# Nanobody design against bacterial Hsp90

Target, the bacterial molecular chaperone Hsp90 (possibly one domain of it): MDTKLLVEKTRELMASQTCCAEAKEAAQRFLDAVGTAAEKEETEKYLAELEEDIVTVDGLISFARSDAGKAHFGEETAAGIAAHGEEIKAAGAKYCDCPACAIVAEILGK

Starting nanobody, numbered sequentially along the chain: QVQLVESGGGLVQAGGSLRLSCAASGSTSNIIYYGWYRQAPGKQRELVAAILGVHPAIYADSVKGRFTLSRDNAKNTVYLQMNSLKPEDTAVYYCNVFDGEDYWGQGTQVTVSS

The two are predicted to dock like this:
């Protein structure tokens, strides 16, 4: 992905309500570094953060079925999330389909 | 296997602050979830704060505005900044991590005196 497109997608990610503060901070550091000597280093740190943060569909399903996932979402909501994850997995998805995860997957070339 | 080390607990006066840390080590590349739970004597364990992947942190209503969860992926560590502590925050605080399986720390005691 070229730098201009990456900047555009990064601004979309930062505008997402489903994006955590840590990813937004890494994104902002990347944006600030574009056109400077720090660009390469901050780009690498930013992409590494996103790789750590993206949620696979398999990860989402297994979490939603775990004790932690049931406590986090509540049992009924967790069951719905697991069913949704199975549905999109059957349709070919590899990653969670929330707005933030979708943008992250695009940035990472997934 | 993931090993968890909790730290930062202790005794503090009401209105004070503590910062808890949970450092994960071992096979940490697949961790997607960090959570803090607490259990007071004679009570059920309850969720305090958690973060799943890229999603924003969530908080129990009783701690919103007072507690802040932050994550440092480079160190595989999650922090819980606890401000404006109250006696009802007294509990053993547990770190929970999920990588396809649940991992729990041994707990760190937080005691808030009036």

All structures and binding effects here are computed, and none has been checked by experiment.

## L52→P/G100→D/D102→S

In CDR2, L52 rests on target F63. In CDR3, G100 grazes target S62 and D102 lies near the like-charged target D67. Predicted affinity falls sharply, and the mutant has no reliable docked structure. Proline may distort CDR2, but the three effects cannot be separated.

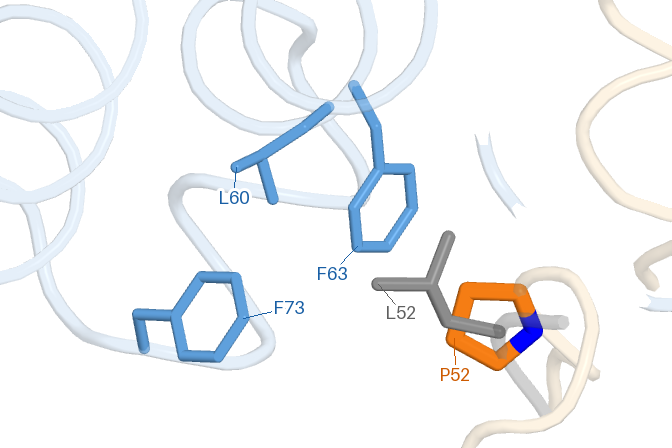
L52→P near target L60, F63 and F73, with the old side chain gray, the new one orange and target residues blue. Each close-up shows one of several predicted models, with close polar atoms joined by dashes; only those that persist from model to model count as bonds in the text.

## I51→V/G53→L/F98→Q

I51 and G53 in CDR2 both brush target C20, while F98 packs against target S62, F63 and S66. The result is a large predicted loss. No binding mode is clearly defined; crowding at binder position 53 and removal of the F98 ring are both plausible causes.

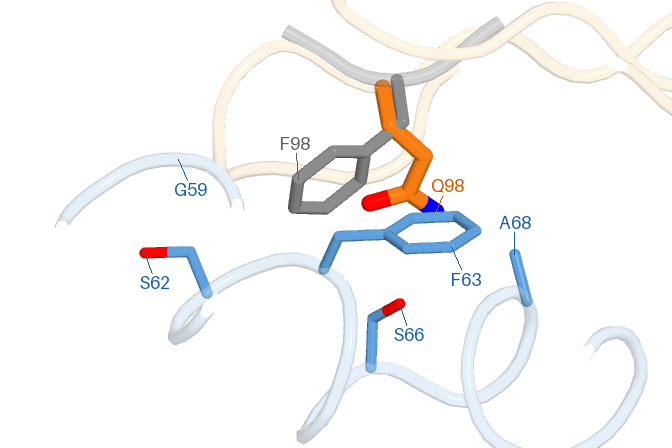
F98→Q beside target S62, F63 and S66.

## I51→F

I51 makes only glancing contact with target C20 and E22. With phenylalanine here, predicted affinity falls. The ring does pack on target E22, but an aromatic group may be a poor partner for that carboxylate.

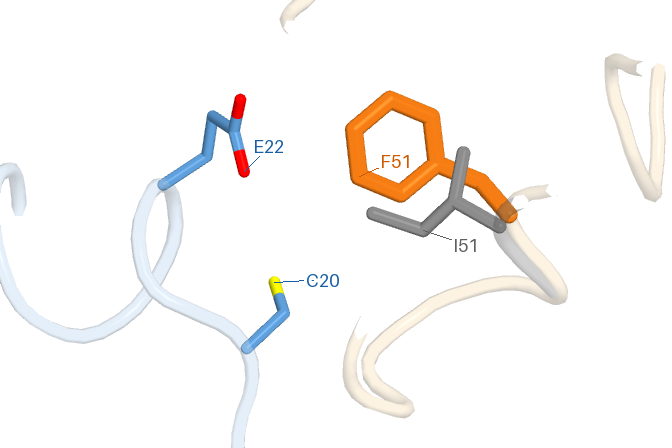
I51→F with target C20 and E22.

## S29→A/L52→M/G53→F

S29 in CDR1 has no lasting target contact, L52 meets target F63, and G53 skims target C20, D53 and V55. This mutant shows a large predicted loss and cannot be placed reliably on the target. A bulky residue again replaces G53, which suggests limited room without proving it.

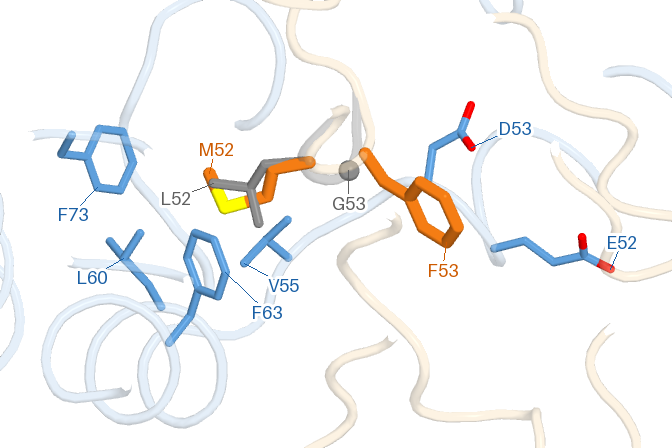
L52→M/G53→F among target D53, V55, F63 and F73.

## Y33→W

Y33 in CDR1 lies against target F63, A68 and H72. Predicted affinity falls steeply with tryptophan. The model yields no dependable complex, so contacts cannot explain why the larger ring fares badly in this parent sequence.

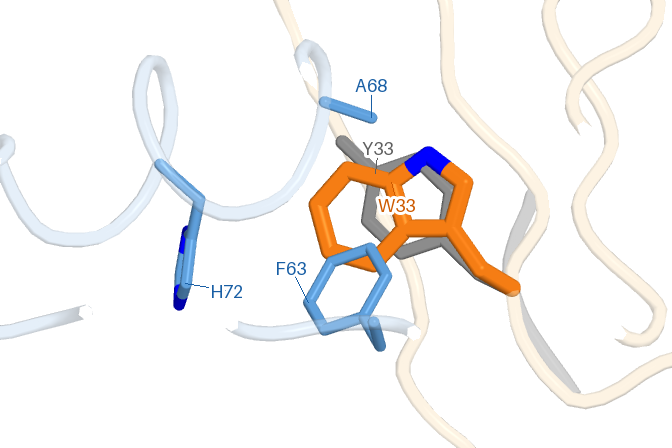
Y33→W facing target F63, A68 and H72.

## V54→L

V54 in CDR2 packs on target C19, D53 and A100, and forms backbone-to-backbone hydrogen bonds with target C20 and D53. Leucine brings a large predicted gain, and this mutant becomes the parent sequence.

L54 keeps both hydrogen bonds and trades target C19 for C101 and V104, so its extra length probably fills a hydrophobic pocket more fully. Elsewhere, L52 picks up target F73 and framework R71 adds a salt bridge to target E49, while H55 leaves target C98.

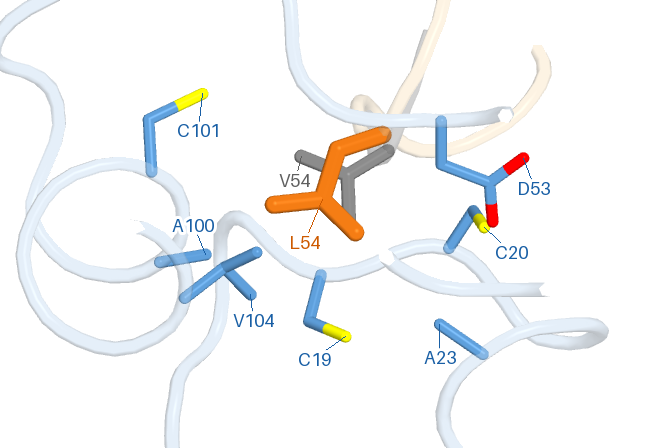
V54→L amid target C19, D53, A100, C101 and V104.

## L54→V/I58→V

L54 reaches target A100, C101 and V104, and I58 in CDR2 leans on target H72. Shortening both gives a predicted loss. V58 still touches target H72 and H55 regains target C98, but V54 falls short of target C101 and V104. The previous mutant points to that reversion as the likely cause.

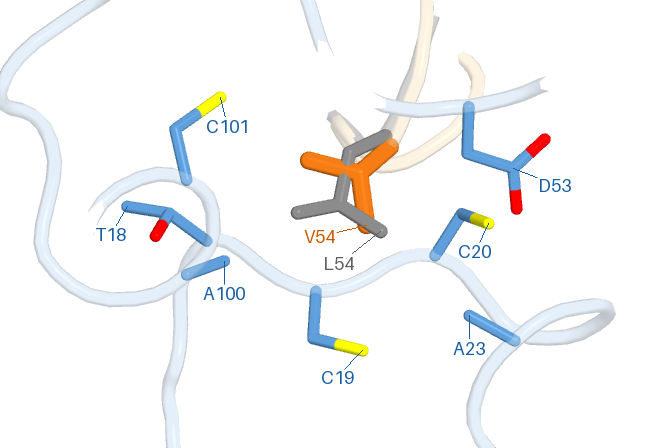
L54→V near target C19, D53, A100 and C101.

## L54→F

L54 combines pocket packing with backbone bonds to target C20 and D53. Predicted affinity falls a long way with phenylalanine. The ring adds contacts with target A23, L50 and I54, yet the backbone bond to target D53 disappears, as does the salt bridge from R71 to target E49. The ring probably fits only by displacing the loop.

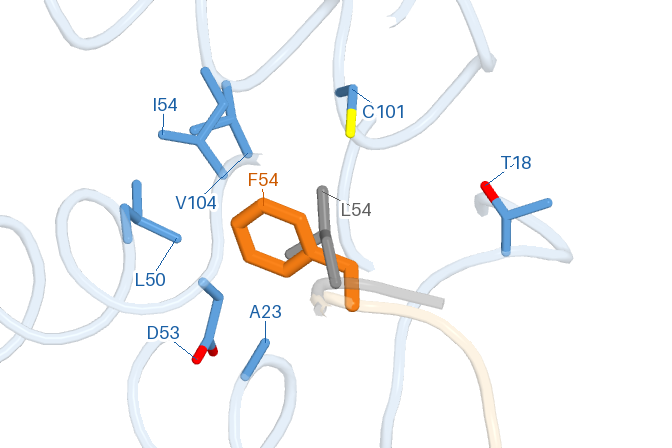
L54→F among target A23, L50, D53, I54 and V104.

## N96→K/F98→Y/D102→V

In CDR3, N96 brushes target A68, F98 covers target S62, F63 and S66, and D102 sits near target D67. Together the changes produce a large predicted loss. With no trustworthy bound structure, it cannot be traced to one residue.

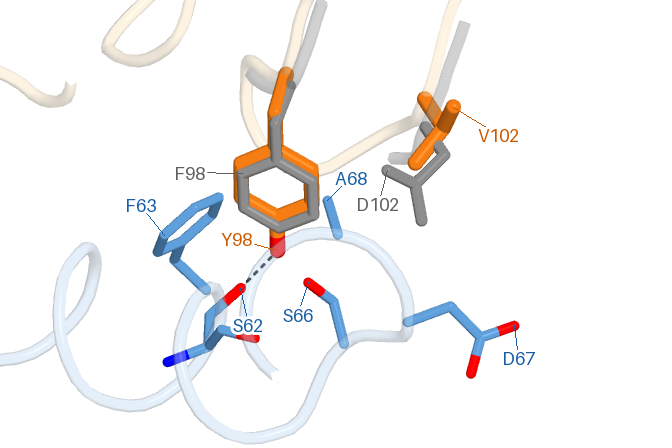
F98→Y/D102→V along target S62, F63, S66 and D67.

## F98→Y

Here only F98, the ring against target S62, F63 and S66, changes. Predicted affinity holds about level, and the parent sequence is kept. Y98 preserves the packing and hydrogen-bonds to the side chain and backbone of target S62, perhaps just repaying the cost of taking its hydroxyl out of water. The preceding loss therefore probably involves N96→K or D102→V.

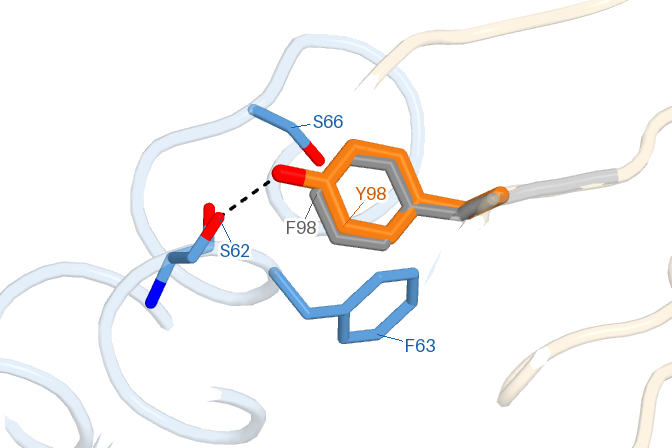
F98→Y against target S62, F63 and S66.

## Y33→T/D102→F

Y33 spans target F63, A68 and H72, and D102 neighbors target D67. A large predicted loss follows, with no convincing docked arrangement. Threonine is probably too short to cover the same patch, though F102 may also contribute.

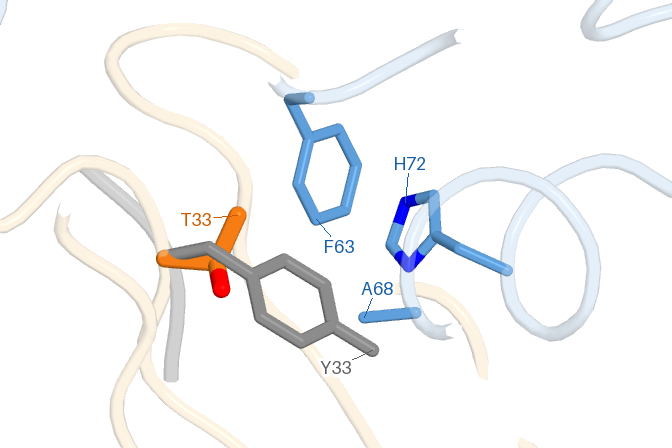
Y33→T near target F63, A68 and H72.

## I51→K

I51 sits at the fringe of target C20 and E22. Lysine lowers predicted affinity. K51 packs on both without forming a salt bridge, and D102 gains contacts at target D67 and A68, but R71 loses its hold on target E22 and E49. Both phenylalanine and lysine press closer to target E22 than isoleucine does, which suggests that extra reach is unhelpful here.

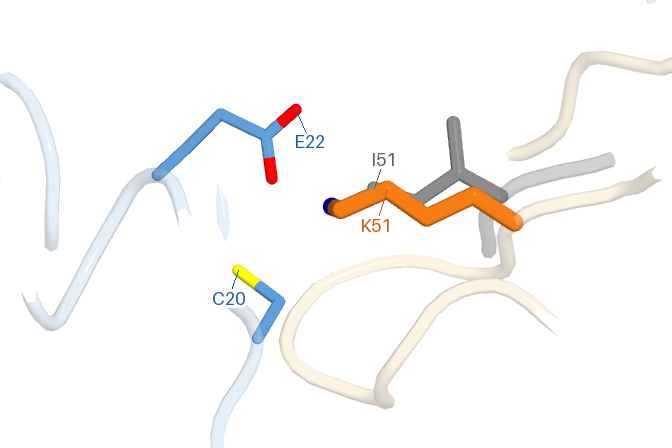
I51→K beside target C20 and E22.

## F98→G/G100→H

F98 supplies the main CDR3 packing, on target S62, F63 and S66, whereas G100 scarcely meets target S62. Predicted affinity falls heavily, and the binder's placement becomes uncertain. Stripping away the aromatic ring is a likely cause, but the added histidine could matter too.

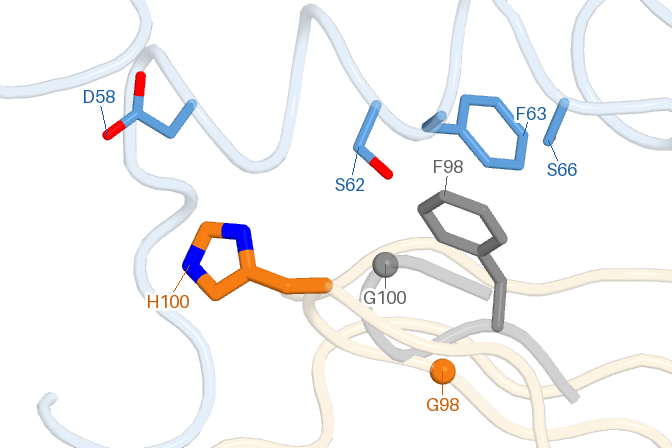
F98→G/G100→H near target D58, S62, F63 and S66.

## G53→H

G53 lies just beside target C20, D53 and V55. This single change causes a large predicted loss. H53 packs on target D53 and H55 touches target C98, but L54 loses both backbone bonds and L52 leaves target F73. Glycine probably lets the loop approach closely enough for the backbones to pair.

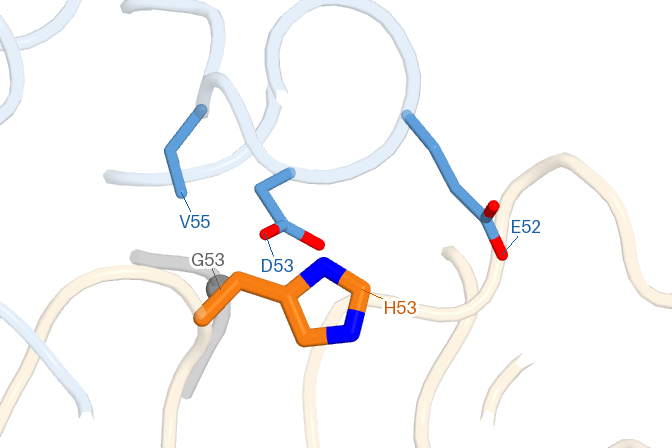
G53→H next to target E52, D53 and V55.

## P56→A/I58→R

In CDR2, P56 rests on target T18 and C19, and I58 on target H72. Predicted affinity rises, and both changes enter the parent sequence.

Unlike proline, alanine has a backbone NH to donate, and A56 forms a backbone hydrogen bond with target T18. R58 keeps the packing on target H72 and bonds to its backbone. Either new bond could explain the predicted gain. Meanwhile H55 meets target V55, D102 engages target A68, and L52 slips off target F73.

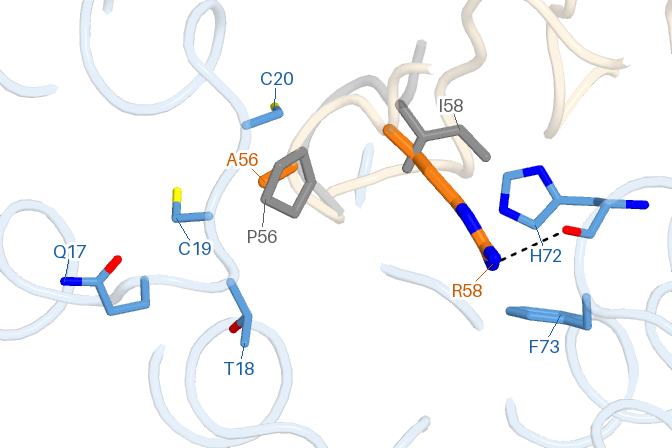
P56→A/I58→R with target T18, C19 and H72.

## Y33→W/H55→F/D102→G

Y33 packs on target F63, A68 and H72, hydrogen-bonding to the last, and H55 touches target V55. D102 bonds to the backbone of target D67 and A68, despite sharing the charge of target D67. The combination gives a predicted gain and becomes the parent sequence.

W33 retains the tyrosine's contacts, F55 spreads over target V55, C96, C98 and C101, and G102 no longer engages the target. L47, L52 and L54 add packing, while A56 loses some. Better hydrophobic coverage and relief of charge repulsion are plausible reasons, though neither is isolated. Y33→W alone gave a large predicted loss earlier, so its effect appears to depend on the surrounding sequence.

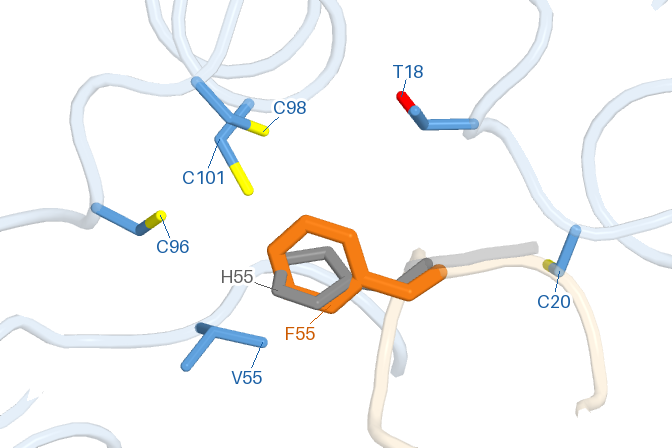
H55→F against target V55, C96, C98 and C101.

## G53→S/L54→I

G53 skirts target C20, D53 and V55, while L54 packs on target C19, D53, A100, C101 and V104. The predicted loss is large. S53 makes the same faint contacts and the backbone bonds survive, but I54 misses target C19, C101 and V104. F55, R71 and N73 also shed contacts. Branching near the backbone, as in valine, probably suits the pocket poorly, although serine may share responsibility.

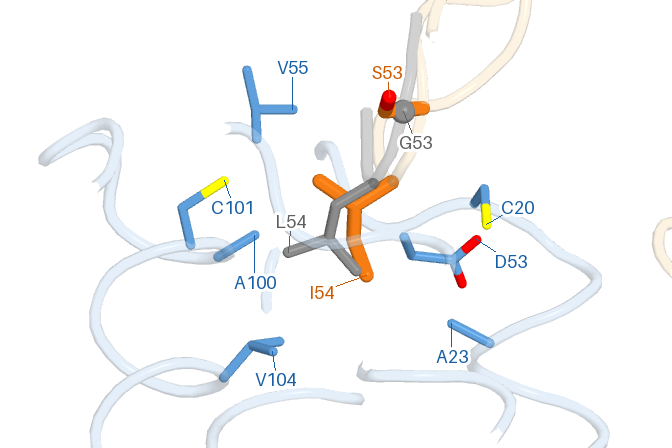
G53→S/L54→I around target C20, D53, A100, C101 and V104.

## What the predictions favor

The best design carries Y33→W/V54→L/H55→F/P56→A/I58→R/D102→G. It has a confidently modeled interface and a large predicted gain over the start.

Final sequence: QVQLVESGGGLVQAGGSLRLSCAASGSTSNIIWYGWYRQAPGKQRELVAAILGLFAARYADSVKGRFTLSRDNAKNTVYLQMNSLKPEDTAVYYCNVFDGEGYWGQGTQVTVSS

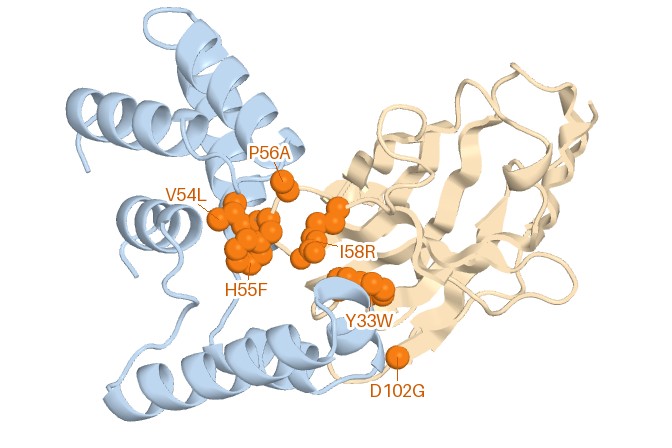
The final complex, with the target pale blue, the binder pale orange and side chains that differ from the start as orange spheres.

The predictions favor a CDR2 that pairs its backbone with target T18, C20 and D53. Binder position 54 does best with leucine, which reaches target A100, C101 and V104 while preserving that pairing. Glycine is preferred at binder position 53 and isoleucine at 51. F55 over the target's cysteines, A56 and R58 are favored as parts of combined changes.

The target surface from S62 to F73 suits aromatic and hydrophobic partners: tyrosine or, in the right context, tryptophan at binder position 33, phenylalanine or tyrosine at 98, and leucine at 47 and 52. Framework R71 and N73 supply charged and polar partners for target E22, E49 and D53.

The models argue against bulk at binder position 53, longer side chains at 51, and rings or beta-branched residues at 54. Shrinking binder residue 33 or 98 also looks risky, though this is tested only in combinations. Extra contacts are no advantage in these predictions when they cost CDR2 its backbone bonds.